The target was the cell shape determination protein CcmA from Candidatus Berkelbacteria.

Target sequence: MRIGTPENGEGTVVGANVRLQGTLKDTQDITVHGTVEGDVVSSKSVFITESATVKGPVIGETVTIGGTVKGSIEAKVKLEILPSGKVSGSIAAATLIINAGAQFNGKCGMQVDSKETHTKSEEKTDVSGSKFDTSKEIAEPIAPIEKEKTDFELE

Starting minibinder sequence: GWRADIPLADVEGADGLEMDFRASMRVPAAAVPRAARRAIRRRINDDEVEVEFWLKVRPEDGKLRVEGDDEDLKDIALAFVDRLLAPRRKRSQ

The two are predicted to dock like this:
Amino acid sequence: MRIGTPENGEGTVVGANVRLQGTLKDTQDITVHGTVEGDVVSSKSVFITESATVKGPVIGETVTIGGTVKGSIEAKVKLEILPSGKVSGSIAAATLIINAGAQFNGKCGMQVDSKETHTKSEEKTDVSGSKFDTSKEIAEPIAPIEKEKTDFELE
Amino acid sequence: GWRADIPLADVEGADGLEMDFRASMRVPAAAVPRAARRAIRRRINDDEVEVEFWLKVRPEDGKLRVEGDDEDLKDIALAFVDRLLAPRRKRSQ
């Protein structure tokens, strides 16, 4: 067991010199260093590294973004955007960590629900930036208020 | 098109893999057979060219079935699959 390394010894790795257009599904981890246009779906972790660009849905239990993603991200358990990460589009995750330096422009939902369609019909609100960081409308029902302790106990 | 099978015993966890994509990648120009020149998308530099091929990979009956569209690129595409799956290869001899 090689313990001292990030636990990724069993997944698929897309190299930096590669561009894929289509679907990549795996029940193990997926690490992307190159470019993927289309679906990246893992039952476990997806790492999009600093050199990578993904356009299209990224789905996993845990998703870590160090590169560029345009499209939707669904992380069943946790999404982390590293300082080098740049995300444009929609995010849905049970836990979201956005590190200092990371860039995110789009919508965020905190429940991992069935992905509905956010095909971007928001342009008429004219507010497309990251103006929002807390409740305007999209995520309002849930997080900001801090009474989360009651509703759950989900734990 | 062409088809190849990789024993699942050689690749850990491959029974959950499903891939269907067109790949473009840089390869040494010398690695492209003359019959496959039509698959070259462009020349990257003096030593490398870009090729493009379709691949479908899925598990079937204890093996990982790999299919591709260009028989002249079969060896290049299989080498590419081997690199994609390198983290899950059991290398113990």

All structures and binding effects described here were computed predictions, not measurements.

## F21W

Binder F21, in strand 2, rested against target L20 and G22. The predicted outcome of F21W was a large loss of binding. Tryptophan reached target L24 instead of G22, and binder M19 lost contact with target T12, suggesting that the larger ring disturbed neighbouring packing. The starting design remained the parent sequence, the best so far and the basis for the next variant.

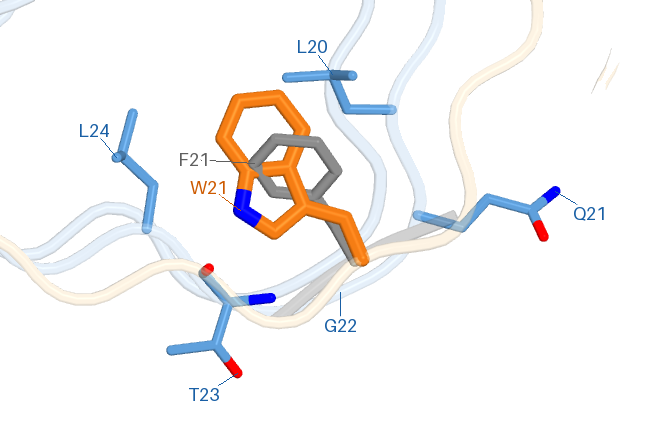
F21W beside target L20 to L24, with the old side chain gray, the new one orange and target residues blue. The close-ups each come from a single predicted structure, whose polar contacts are dashed; the text goes by what most predictions agree on, which may be fewer bonds.

## E18P and R22E

In strand 2, binder E18 and R22 formed backbone hydrogen bonds with target K25 and Q21, respectively. The E18P/R22E variant was predicted to lose much of its affinity and could not be placed reliably on the target. Proline lacks an amide hydrogen and may have broken the strand pairing, although neither substitution was tested alone.

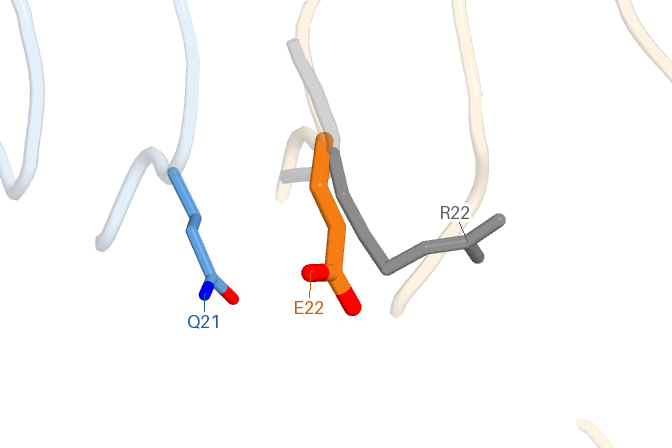
R22E near target Q21, overlaid on the parent's pose.

## L84W and R88V

In helix 2, binder L84 touched target T12 and V14 and shared a backbone hydrogen bond with V13. Binder R88 touched target G11 and Q28, hydrogen-bonded to T12 and formed a salt bridge with D26. For L84W with R88V, computed binding decreased sharply. No dependable complex emerged, perhaps because of the added bulk, the loss of arginine's polar contacts, or both.

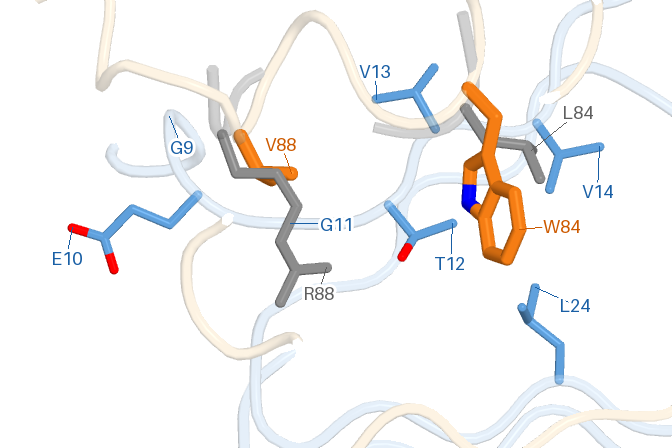
L84W and R88V overlaid on the parent's pose, with target G9 to V14 and L24.

## R26K and F80I

Binder R26 in strand 2 lay against target N17, and binder F80 in helix 2 against target V18. R26K with F80I produced a large predicted loss of binding. Neither new residue held a contact, and binder R88 moved its hydrogen bond from target T12 to the G11 backbone. The shorter side chains may have lacked the necessary reach.

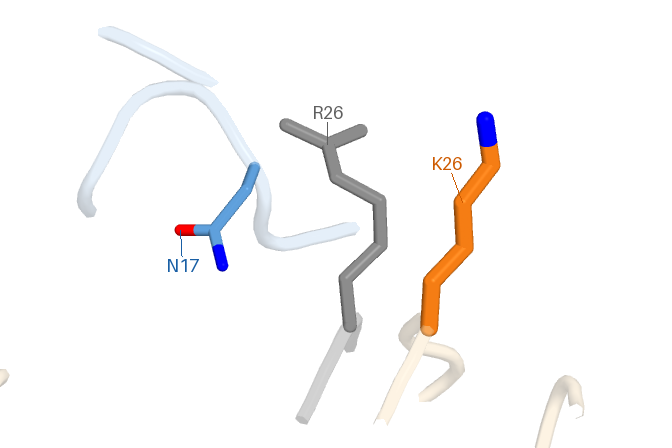
R26K with target N17.

## L84M

Binder L84 contacted target T12 and V14, with a backbone hydrogen bond to V13. The L84M variant gained predicted affinity and became the parent sequence. Methionine kept the T12 and V13 interactions but not the V14 contact. Its flexible chain may have fitted more comfortably, but the contacts alone did not explain the gain.

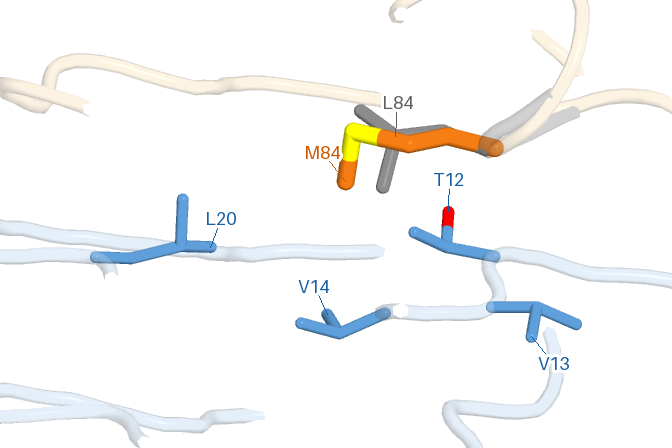
L84M with target T12, V13, V14 and L20.

## F21S and R41D

Binder F21 touched target L20 and G22, while binder R41, in strand 3, had no lasting target contact. With F21S and R41D, modelled binding decreased. Serine still touched target L20 and hydrogen-bonded to the T23 backbone, the aspartate made no contact, and binder R88 lost target Q28. The new bond probably did not compensate for the missing ring, though the charge reversal could also have mattered.

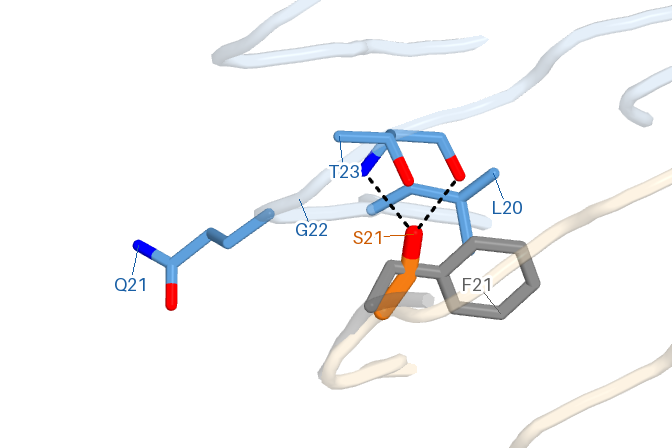
F21S with target L20 to T23.

## S24T and R26P

In the current parent, binder S24 and R26 hydrogen-bonded through their backbones to target R19 and N17, respectively. The predicted outcome of S24T with R26P was a gain in binding, and both were carried forward. Threonine kept its bond and added packing against R19, while proline traded hydrogen bonding for packing against N17. Binder F80 also reached target L20. Threonine's strand preference and proline's rigidity may have steadied this end of strand 2.

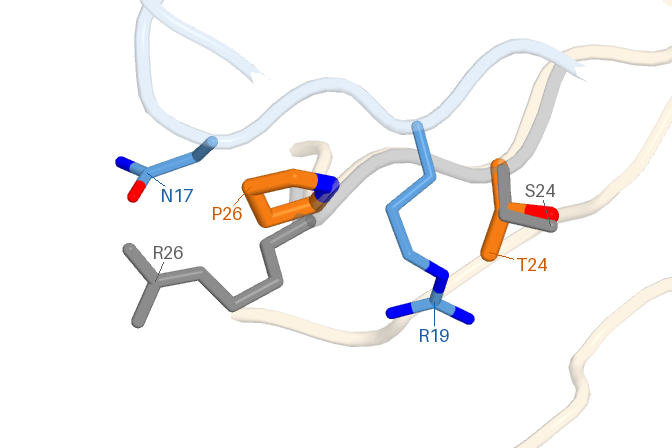
S24T and R26P with target N17 and R19.

## E18Q

Binder E18 paired with the backbone of target K25. The E18Q variant kept about the same predicted affinity and was not adopted. Glutamine made the same backbone hydrogen bond, suggesting that the negative charge contributed little.

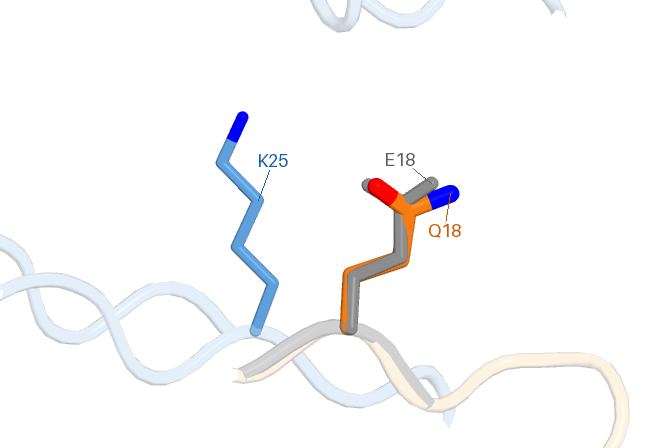
E18Q near target K25, with the parent overlaid on the variant's pose.

## R22L and A23Y

In strand 2, binder R22 paired with the backbone of target Q21, and binder A23 only grazed target R19 and L20. For R22L with A23Y, predicted binding fell steeply, and the binder's placement became uncertain. Tyrosine may have been too large for the space around alanine, but its effect could not be separated from that of removing arginine.

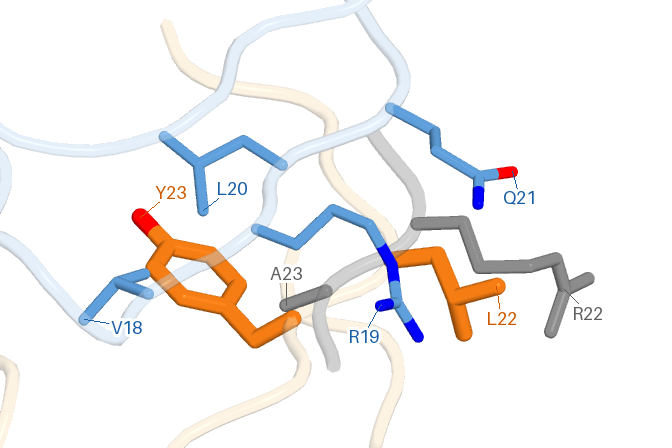
R22L and A23Y with target V18 to Q21.

## L85Y

Binder L85, in helix 2, made only marginal contact with target G11 and T12. L85Y resulted in a predicted loss of binding. Tyrosine settled against T12, but binder M84 lost its contact there and binder P87 lost target V13. The ring apparently gained its place at its neighbours' expense.

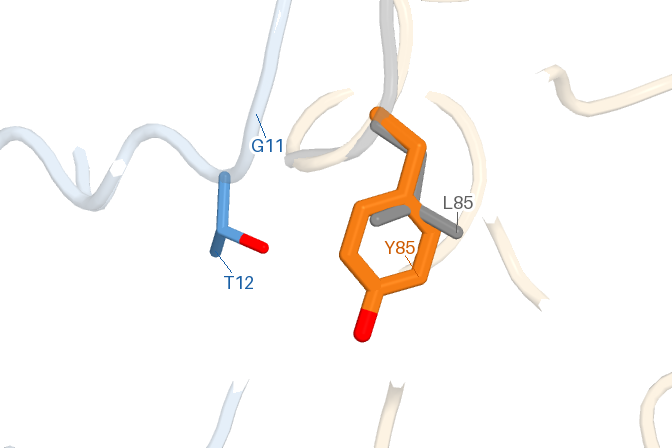
L85Y with target G11 and T12.

## M19E and L85K

Binder M19, in strand 2, sat against target T12 and L24, while binder L85 brushed target G11 and T12. The M19E/L85K variant lost much of its computed affinity and had no well-defined bound arrangement. Both substitutions replaced a hydrophobic side chain with a charged one, which was probably costly to bury.

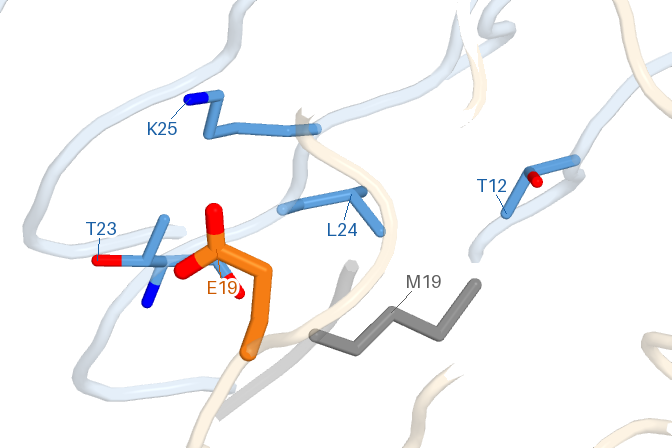
M19E overlaid on the parent's pose, with target T12 and T23 to K25.

## E12P and P87G

Binder E12, in a loop, lay near the like-charged target E10, and binder P87 in helix 2 touched target V13. With E12P and P87G, predicted binding increased, and both entered the parent sequence. Binder P12 had no stable contact, G87 only skimmed target N8, G9 and E10, and binder R88 lost target Q28. Relief of charge repulsion or a more adaptable helix end could have outweighed the reduced packing.

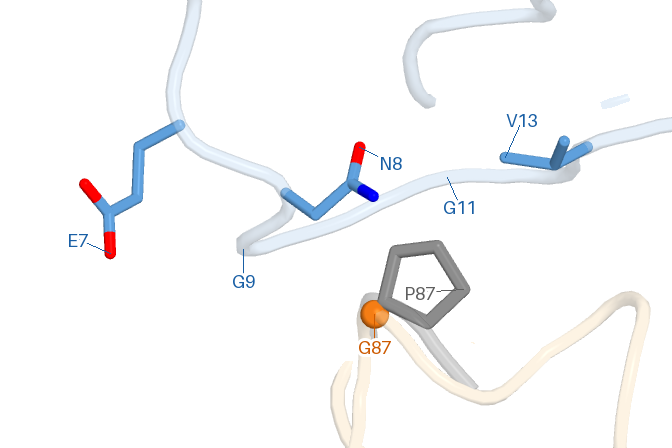
P87G with target E7, N8, G9, G11 and V13.

## K90R

Binder K90 sat in a loop without persistent target contact. The modelled outcome of K90R was no real change in binding, so the parent sequence stayed. Arginine also made no contact, consistent with a position outside the interface.

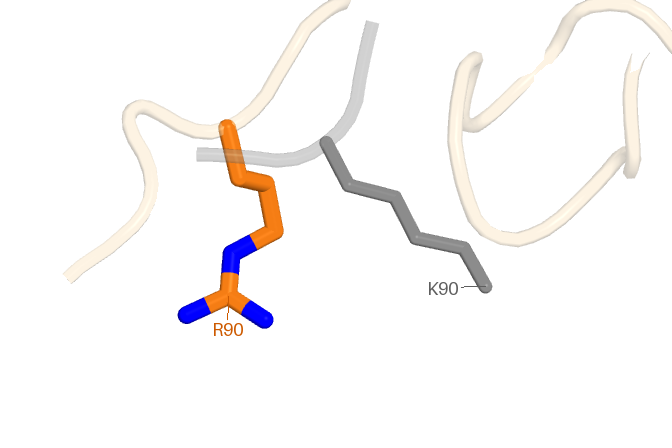
K90R, with no target residue near enough to draw.

## D20N and D72Y

Binder D20, in strand 2, paired with the backbone of target T23, while binder loop residue D72 did not engage the target. The D20N/D72Y variant roughly kept its predicted affinity and was not retained. Asparagine preserved the backbone bond and tyrosine added no contact, so neither side chain seemed important.

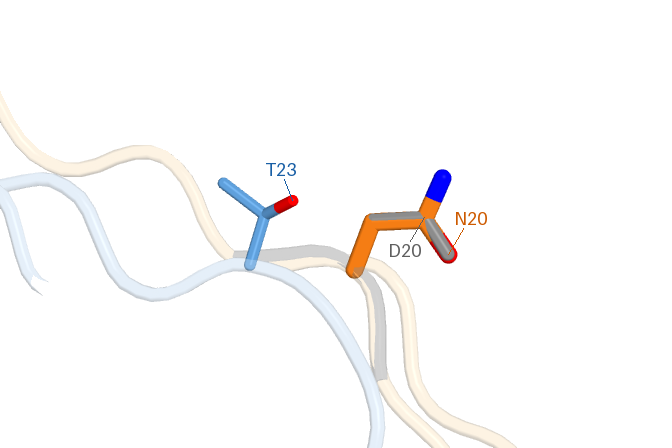
D20N with target T23.

## L17Y and F80Y

Binder L17, in strand 2, touched target D26, and binder F80 touched target V18 and L20. For L17Y with F80Y, computed binding dropped sharply. Binder Y17 kept its contact, but Y80 held only target V18. Hydrogen bonds from binder M84 and R88 to target V13 and T12 also disappeared. A hydroxyl in the hydrophobic patch may have shifted helix 2, although L17Y could have contributed.

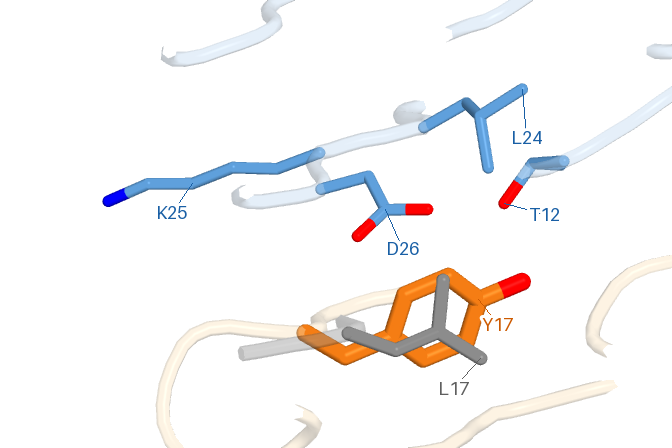
L17Y with target T12 and L24 to D26.

## P26Y

Binder P26 rested against target N17. P26Y led to a predicted loss of binding. Tyrosine restored a backbone hydrogen bond with N17 but gave up the packing, suggesting that proline's fit or rigidity was worth more than that bond.

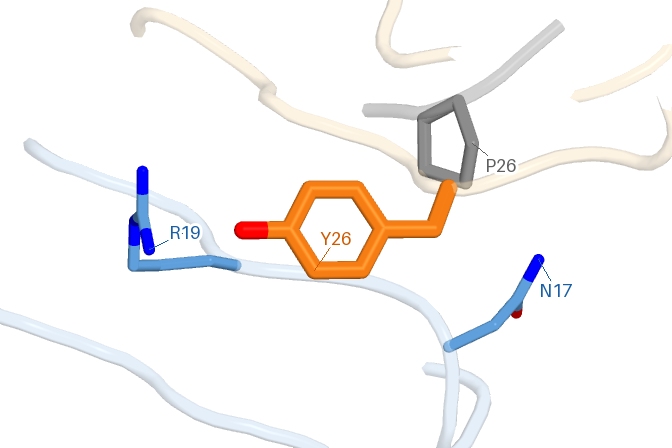
P26Y with target N17 and R19.

## M19Q and R91K

Binder M19 contacted target T12 and L24, while binder loop residue R91 had no regular target partner. The M19Q/R91K variant lost predicted affinity. Lysine made no contact, and glutamine kept target L24 and hydrogen-bonded to T12. Binder R88 lost its own bond to target T12 while regaining Q28. Binder F21 gained target L24, binder F80 lost target L20, and binder R42 approached the like-charged target R19. The polar glutamine probably unsettled the interface, though it was not tested alone.

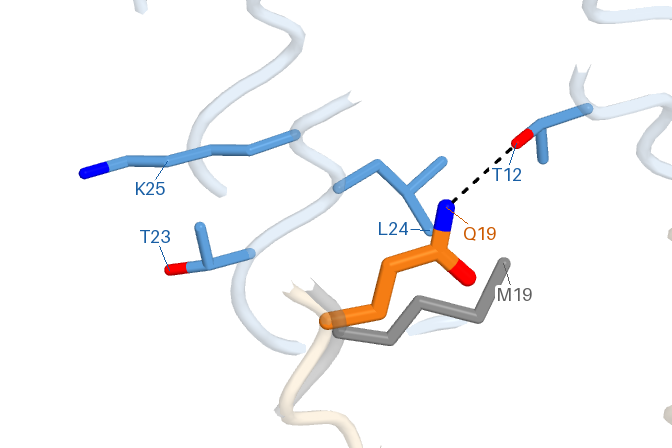
M19Q with target T12 and T23 to K25.

## The best design

The best design carried E12P, S24T, R26P, L84M and P87G. It was predicted to bind far better than the starting design, with a confidently modelled interface.

Final sequence: GWRADIPLADVPGADGLEMDFRATMPVPAAAVPRAARRAIRRRINDDEVEVEFWLKVRPEDGKLRVEGDDEDLKDIALAFVDRMLAGRRKRSQ

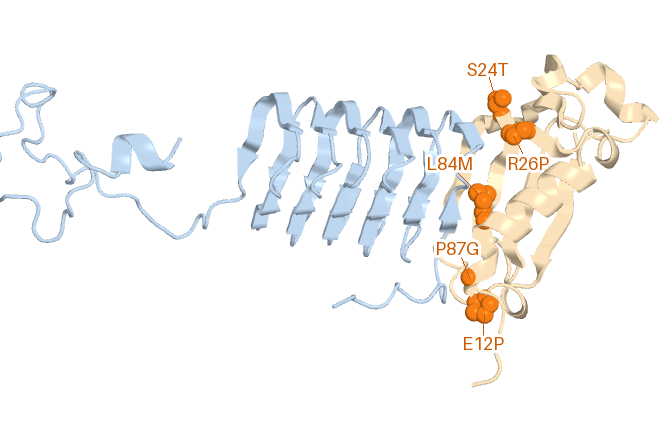
The final complex, with the target pale blue, the binder pale orange and side chains differing from the start as orange spheres.

The predictions favored a binder that paired with the target as a β-strand, with backbone hydrogen bonds from binder positions 16, 18, 20, 22 and 24 to target T27, K25, T23, Q21 and R19. Binder positions 18 and 20 tolerated amides in place of acids, and T24 with P26 suited the strand's end.

Side-chain packing favored hydrophobic binder residues of matching size: M19 against target T12 and L24, F21 against L20 and G22, F80 against V18 and L20, and M84 against T12. Binder L17 and M25 added contacts with target D26 and V18, while binder R88 and E50 formed salt bridges with target D26 and R19. Removing the acid near target E10 was favored in combination with P87G.

The predictions argued against large aromatics at binder positions 26 and 85, and against tryptophan at 21. Less certainly, because the substitutions came in pairs, they disfavored polar residues at 19, 21 and 80, proline at 18, bulky rings at 23 and 84, and the removal of R88.